# A nanobody against a Solirubrobacterales response regulator

The starting design is a 116-residue nanobody (VHH) modelled with all three CDR loops against a patch of helices and loops on its target, a response regulator transcription factor from a Solirubrobacterales bacterium. All structures and binding effects described here come from computation, not measurement.

Target: MLPTVTETARIVVCEDDEPTLELLCDHLTADRFATFPAPTASDAMRLCVYNQPDLMLLDLGLPDAAGLDLLREIRNPDRTVNRIDPGLGVIIVSGRSTERDRVRGLAEGADDYVLKPFSYGELLARINSVLRRRRSSHPVVQVGEIEINDIEHTVKVSGRYLRLSMKEYALLKVLAAEPSRVFSKEELLREVWGYRSMGHTRTLEAHCSRLRRKLDPDNGRYVVNCWGVGYRLVGP

Starting design: QLQLVESGGGLVQAGGSMRLSCAASGSIAFLIMGWHRQAPGKQRELVAAILLGSTDYDDSVKGRFTISRDNTKNTVYLQMNSLKVEDTAVYYCAYTGLAYGSKYYWGQGTQVTVSS

In silico complex, binder last:
Amino acid sequence: MLPTVTETARIVVCEDDEPTLELLCDHLTADRFATFPAPTASDAMRLCVYNQPDLMLLDLGLPDAAGLDLLREIRNPDRTVNRIDPGLGVIIVSGRSTERDRVRGLAEGADDYVLKPFSYGELLARINSVLRRRRSSHPVVQVGEIEINDIEHTVKVSGRYLRLSMKEYALLKVLAAEPSRVFSKEELLREVWGYRSMGHTRTLEAHCSRLRRKLDPDNGRYVVNCWGVGYRLVGP
Amino acid sequence: QLQLVESGGGLVQAGGSMRLSCAASGSIAFLIMGWHRQAPGKQRELVAAILLGSTDYDDSVKGRFTISRDNTKNTVYLQMNSLKVEDTAVYYCAYTGLAYGSKYYWGQGTQVTVSS
């Protein structure tokens, strides 16, 4: 749960089977999502244009267009008139089970692929995973007074630009993706340096120390060393 | 911006048929595509529109004209049957987006002349 999320996530459910559409929408609404049912590709496109959703659940077997064509349109950087976030999260939900179908959907830019039948709990976990990744790749991320612009690769604290090394920047991004979450040292070494073992903990410690000082030279309040476990980023 | 190139216009006798084509420089799959016409001294008016599987027609051409599309060729067609002298106009291919108030983007137009 991210303390900086101030809006309900907006989900388009694109599914032509009415019982399935109603079931998914009921569950998602009960879990406090803003839910937009779309029984056709035309409806899904209209909702994307008007409602600016965070995520779409996409059944490939739609009555008015192939679902992969809809995905391809969403991901098209050269769209002329329909303004849709090309980074819109897309989870394909399909009864098609071949590895070829899964590979094709992911190659066209889906963030995940879920086979029918599925448990709602599994789907919810995948929805939350995609939403976390989307928030982490948002061009401007703010934690307290820290602003991270991933397009410019810049970081500001209280309006002051910071000079970070490439690894310091990557470390900050990992921590900022889930503020207040404790990331283990092993997890940080893997995510930032690609290491599979704890053989490089001095490198992590040095980078956390430098990052902490650069973010708050006087008090070091943003990067918290969680004794025996790891590190977290907090907004004072 | 897509480029639109209309073709197929010309002279035809009343009661005859003609097919207009509009080739687009890119994907039209999720755009509202349409044919509009402008007779001398008149305002440009919608003739037919298509979005995916849905079509809409002006009452004056309903039953006589058919709009269709081929997304693999990025082309929209207007089949015009039972032509009348009143159908004489410059026919424009156009596209627009799904939001209300979206701007229209136009082709160069093709002349259709129906002689009595």

Residues are numbered sequentially along each chain, not by an antibody scheme. In CDR1, binder F30 lies against target M45, D69, L70 and E73. In CDR2, binder L52 meets target A41, S42 and D64. In CDR3, binder L98 rests on target M45, R46 and N82, and binder Y100 on target Y50. The binder's backbone adds hydrogen bonds to target Y50 and N82.

Each round modifies the reference, meaning the best design so far, and is judged against it.

## Round 1: L52->F + A99->G

Binder L52 sits against target A41, S42 and D64, while A99 in CDR3 grazes target V49 and Y50. With L52->F + A99->G, the predicted association seems to deteriorate, and the starting design remains the reference.

The variant cannot be placed reliably. The ring may crowd the leucine's site, or glycine may slacken CDR3, but the effects cannot be separated.

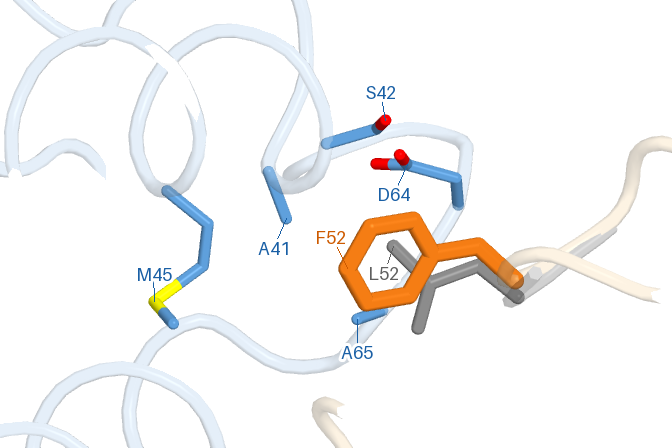
L52->F, laid onto the earlier pose, near target A41, S42, M45 and D64, with the old side chain gray, the new one orange and target residues blue. These views use one predicted model apiece and draw its polar contacts as dashes; the text follows the consensus of the predictions, so the two can differ.

## Round 2: Y95->L + Y100->R

In CDR3, binder Y95 brushes target T80 and V81, and binder Y100 meets target Y50 through close contact and a backbone hydrogen bond. Provided Y95->L + Y100->R is present, the binder's hold is predicted to loosen. Neither substitution is kept.

No dependable binding geometry emerges. Loss of aromatic surface at either position could be responsible.

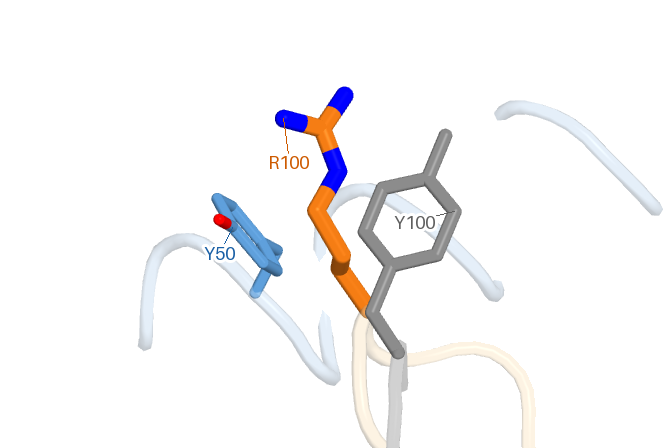
Y100->R beside target Y50.

## Round 3: G53->K

Binder G53, in CDR2, has no lasting contact with the target. If G53->K is introduced, the computed verdict for binding is improvement, and the variant becomes the reference.

The lysine hydrogen-bonds to the backbone of target P63 and lies along target D64. Its length probably brings this loop within reach, and its positive charge should suit the nearby aspartate.

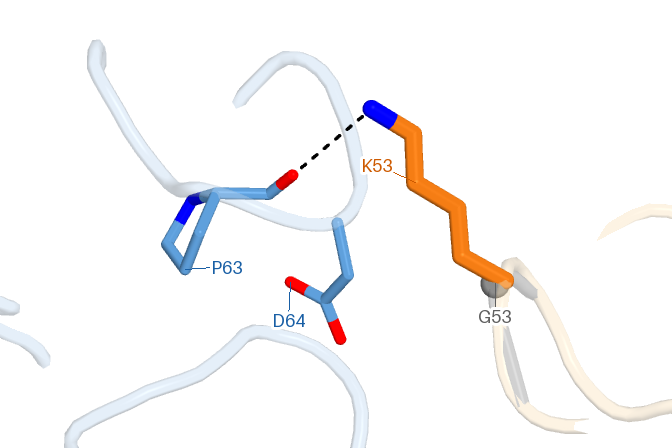
G53->K with target P63 and D64, the old binder laid onto the new pose.

## Round 4: G97->D

Binder G97, in CDR3, makes glancing contact with target V81 and N82. If G97->D is introduced into the binder, binding is expected to weaken sharply, so the glycine stays.

The variant has no well-defined placement. There may be little room for a side chain here, or the loop may need a backbone shape that favors glycine.

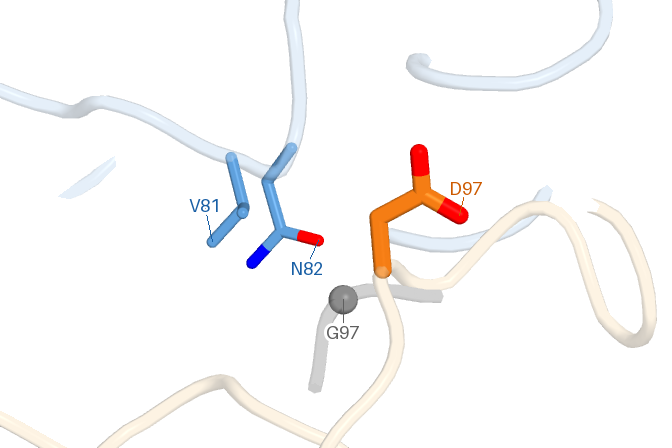
G97->D beside target V81 and N82.

## Round 5: G97->A

The same binder glycine, next to target V81 and N82, now gains a methyl group. Once G97->A is introduced, the nanobody becomes a much weaker binder in the prediction. The reference is unchanged.

Again the complex is uncertain. Since alanine is small and neutral, crowding or backbone geometry explains both substitutions better than charge does.

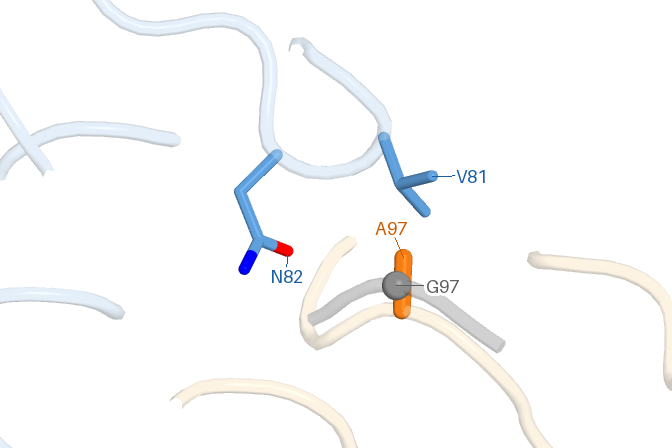
G97->A beside target V81 and N82.

## Round 6: F30->V

Binder F30 spans target M45, A65, D69, L70 and E73, and its backbone hydrogen-bonds to target N82. All told, the F30->V variant is predicted to bind far more weakly and is set aside.

Its contacts cannot be assigned with confidence. Valine is hydrophobic but short and branched, and probably cannot cover the surface that the broad, flat ring does.

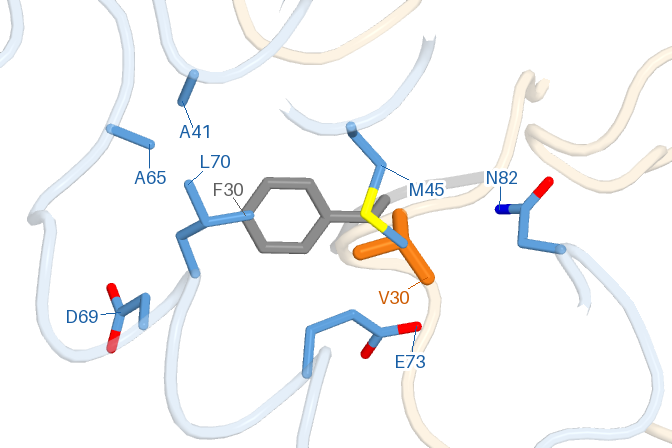
F30->V, laid onto the earlier pose, among target M45, A65, D69, L70 and E73.

## Round 7: L51->F

Binder L51, in CDR2, only skims target S42 and R46. With L51->F, the modelled association seems to improve, and the substitution joins the reference.

The phenylalanine settles against target S42 and M45, although binder Y100 no longer leans on target Y50. An aromatic ring plausibly covers a part of the helix that leucine hardly reaches.

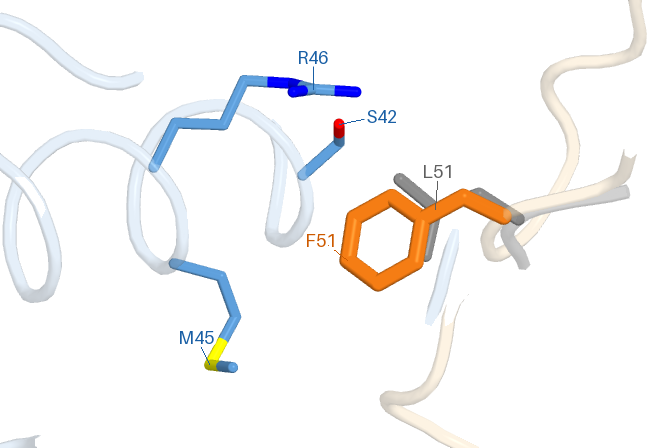
L51->F with target S42, M45 and R46.

## Round 8: F51->T + A99->Q

Binder F51 rests on target S42 and M45, while binder A99 lightly touches target V49, Y50 and N82. Provided F51->T + A99->Q is present, the computed hold on the target loosens greatly. The pair is dropped.

The glutamine reaches target V49 and Y195, and binder F30 gains target A41, but the threonine finds no steady partner. Binder L52 loses target A41 and D64, and binder K53 also comes off D64. This suggests that CDR2 slips without the ring, though neither substitution is tested alone.

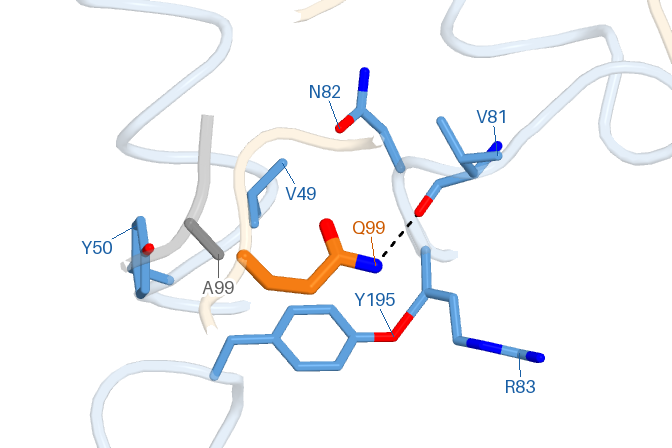
A99->Q with target residues including V49, Y50, N82 and Y195.

## Round 9: A29->L + L31->H

These CDR1 positions flank binder F30: A29 has no consistent partner, and L31 lies against target V81. If A29->L + L31->H is introduced, the predicted verdict is improvement, and both are carried forward.

The new leucine contacts target D69, and the histidine sits against target D78 and hydrogen-bonds to it. Binder Y105 gains a hydrogen bond to the backbone of target T80, while target N82 loses its bond to binder F30 and its packing with binder L98. Wider coverage and a polar partner for the aspartate may both contribute, in unknown shares.

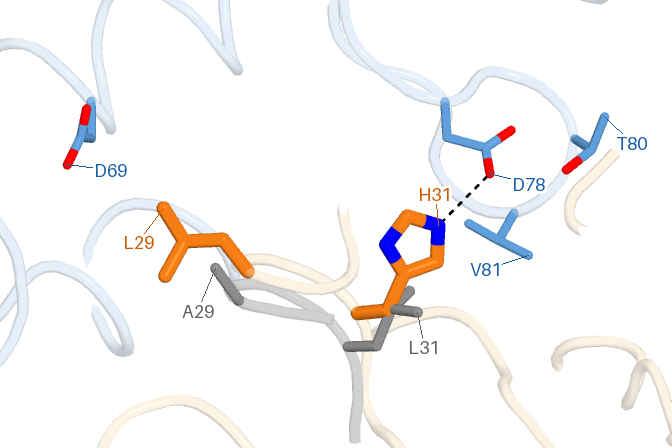
A29->L + L31->H with target D69, D78, T80 and V81.

## Round 10: Y95->R

Binder Y95 now rests on target V81. If Y95->R is introduced into the binder, binding is predicted to weaken, so the tyrosine is retained.

The arginine forms a salt bridge with target D78, but binder Y105 loses its hydrogen bond to target T80. The charge pair apparently fails to repay the loss of that bond and of the ring's contact with valine.

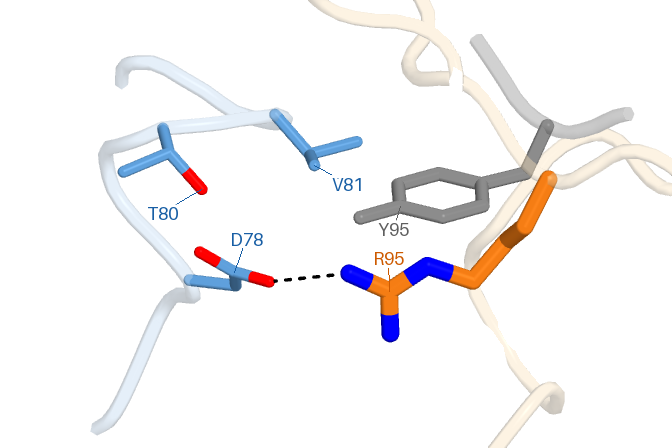
Y95->R with target D78, T80 and V81.

## Round 11: K53->Y

In the current reference, binder K53 lies along target D64. Once K53->Y is introduced, the nanobody is expected to become a weaker binder. The lysine stays.

Tyrosine touches the same aspartate, so the contacts do not explain the difference. A flexible, positive side chain may simply suit this acidic spot better than a neutral ring.

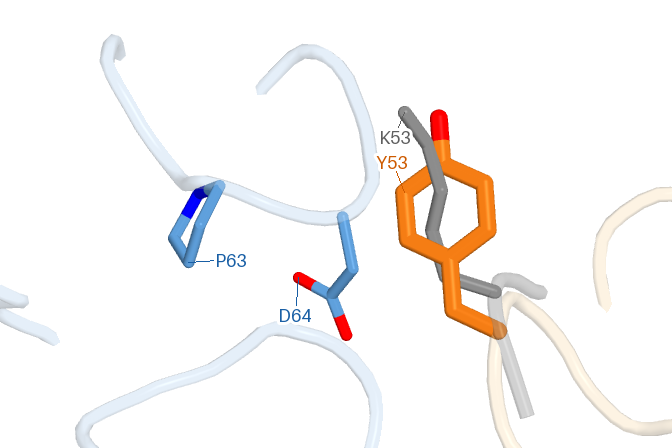
K53->Y beside target P63 and D64.

## Round 12: L98->T

Binder L98 nestles against target M45, R46 and V49, with backbone hydrogen bonds to target Y50 and N82. All told, the L98->T variant is computed to bind much more weakly and is not kept.

Threonine preserves only the contact with target R46 and the bond to N82. It is probably too short and polar for the hydrophobic surface offered by the methionine and valine.

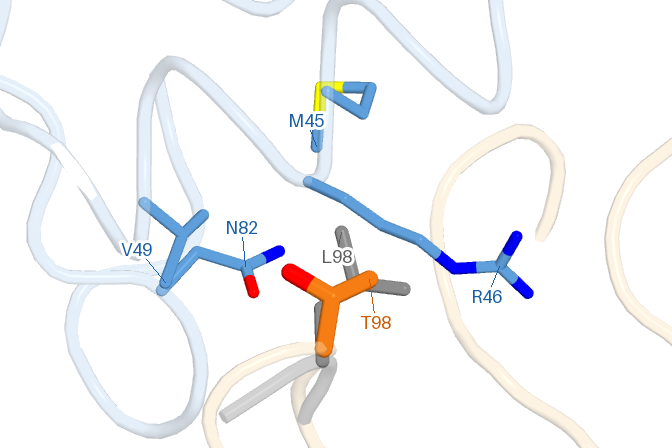
L98->T with target M45, R46, V49 and N82.

## Round 13: G97->D

Binder G97 still grazes target V81 and N82, now in a reference with further changes in CDR1 and CDR2. With G97->D, the predicted association seems to deteriorate severely, and the glycine remains.

As before, no trustworthy arrangement is found. The restriction appears to be local, since changes in the other loops do not relieve it.

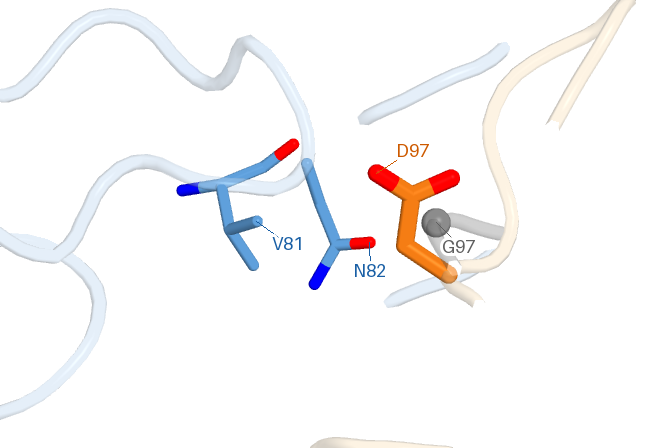
G97->D next to target V81 and N82.

## Round 14: F51->Y

The ring of binder F51, lying on target S42 and M45, receives a hydroxyl group. Provided F51->Y is present, the binder's grip is predicted to stay about the same. The reference keeps phenylalanine.

Tyrosine maintains the contact with target S42 but not with M45. This suggests that having an aromatic ring here matters more than its exact contacts.

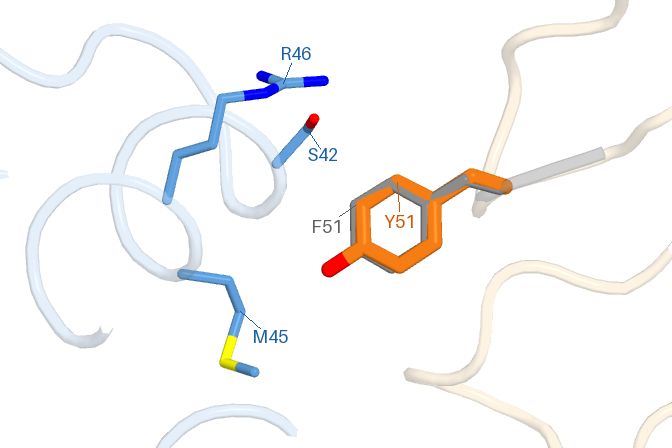
F51->Y with target S42, M45 and R46.

## Round 15: F30->M

Binder F30 covers target M45, A65, D69, L70 and E73. If F30->M is introduced, the computed verdict is major impairment, and the reference stands.

Methionine keeps target M45, L70 and E73 and makes a backbone hydrogen bond to N82, but gives up A65 and D69. Binder S27 and L29 pick up target E73, and binder H31 reaches target V81, while binder Y105 loses its bond to target T80. Together with the valine result, this points to a need for the ring's breadth and rigidity as well as hydrophobicity.

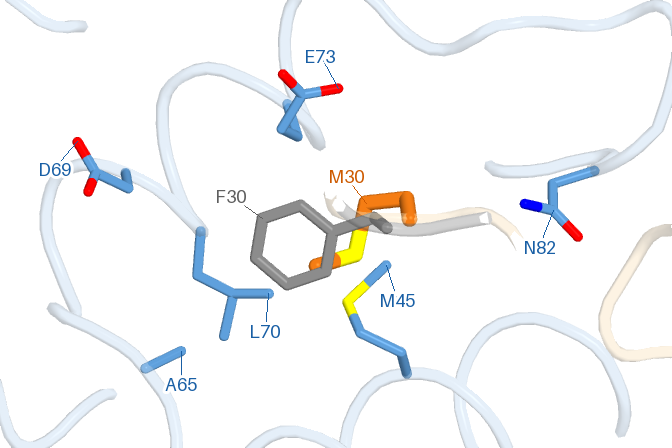
F30->M among target M45, A65, D69, L70, E73 and N82.

## Round 16: S54->E

Binder S54, in CDR2, makes no persistent contact with the target. If S54->E is introduced into the binder, binding is expected to improve. This variant becomes the reference.

The glutamate hydrogen-bonds to target S42 and forms a salt bridge with target R46. It likely helps by adding a complementary charge at an unused position without displacing existing contacts.

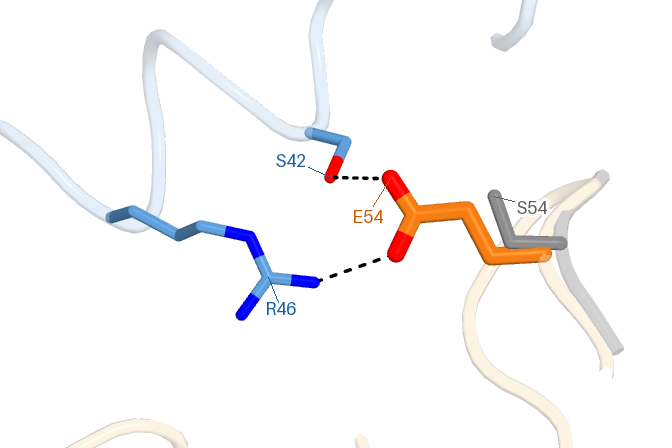
S54->E with target S42 and R46.

## Round 17: K53->G + E54->D

Binder K53 touches target D64 and bonds to the backbone of P63, while binder E54 engages target S42 and R46. Once K53->G + E54->D is introduced, the nanobody becomes a weaker binder in the computation. Neither substitution is adopted.

Aspartate retains both the hydrogen bond and the salt bridge, whereas glycine merely brushes target D64. Losing the lysine is the likelier cause, in line with round 3, but the shorter acid may also carry a cost.

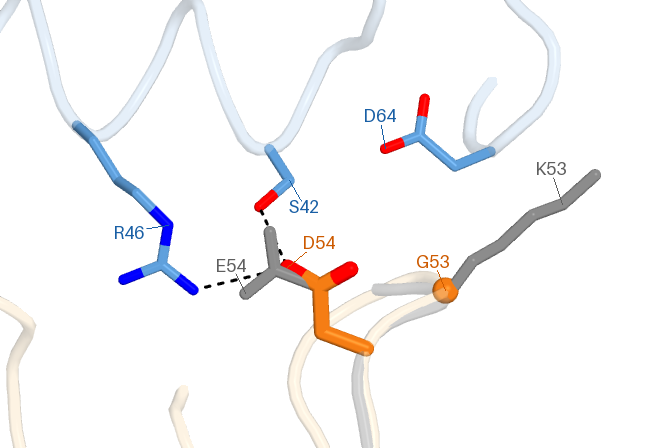
K53->G + E54->D with target S42, R46 and D64, the old binder laid onto the new pose.

## The best design and what the target favors

The best design is the round 16 variant, which carries A29->L + L31->H + L51->F + G53->K + S54->E. It is predicted to bind far better than the start, with a confidently modelled interface.

Final design: QLQLVESGGGLVQAGGSMRLSCAASGSILFHIMGWHRQAPGKQRELVAAIFLKETDYDDSVKGRFTISRDNTKNTVYLQMNSLKVEDTAVYYCAYTGLAYGSKYYWGQGTQVTVSS

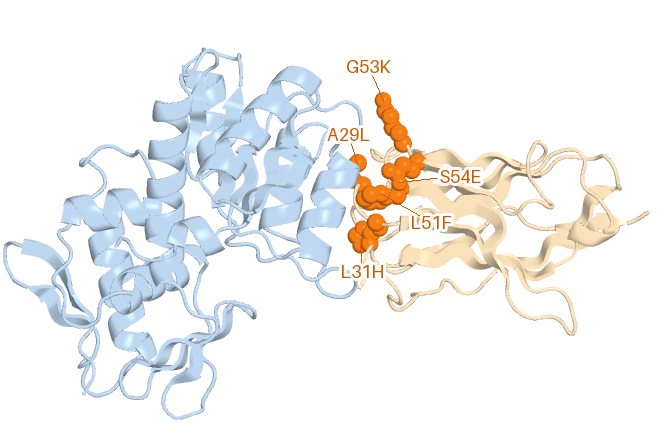
The final complex, with the target pale blue, the binder pale orange and side chains that differ from the start as orange spheres.

The predictions favor a hydrophobic center around target M45, built from binder F30, L98 and an aromatic residue at 51, either phenylalanine or tyrosine. They also strongly favor glycine at binder position 97, despite its slight contact.

Around that center, they favor matched polar groups: binder K53 beside target P63 and D64, and binder E54 facing target S42 and R46. Binder L29 and H31, favored as a pair, extend the interface along target D69 and D78, while binder Y95 and Y105 cover target T80 and V81. Binder L52 and Y100 seem worth keeping, though the evidence comes only from paired substitutions.

The predictions argue against adding a side chain at binder position 97, trading the ring at 30 for an aliphatic group, making 98 short and polar, or giving up the lysine at 53. They favor a new salt bridge from an idle position such as 54, but not one that costs the tyrosine at 95.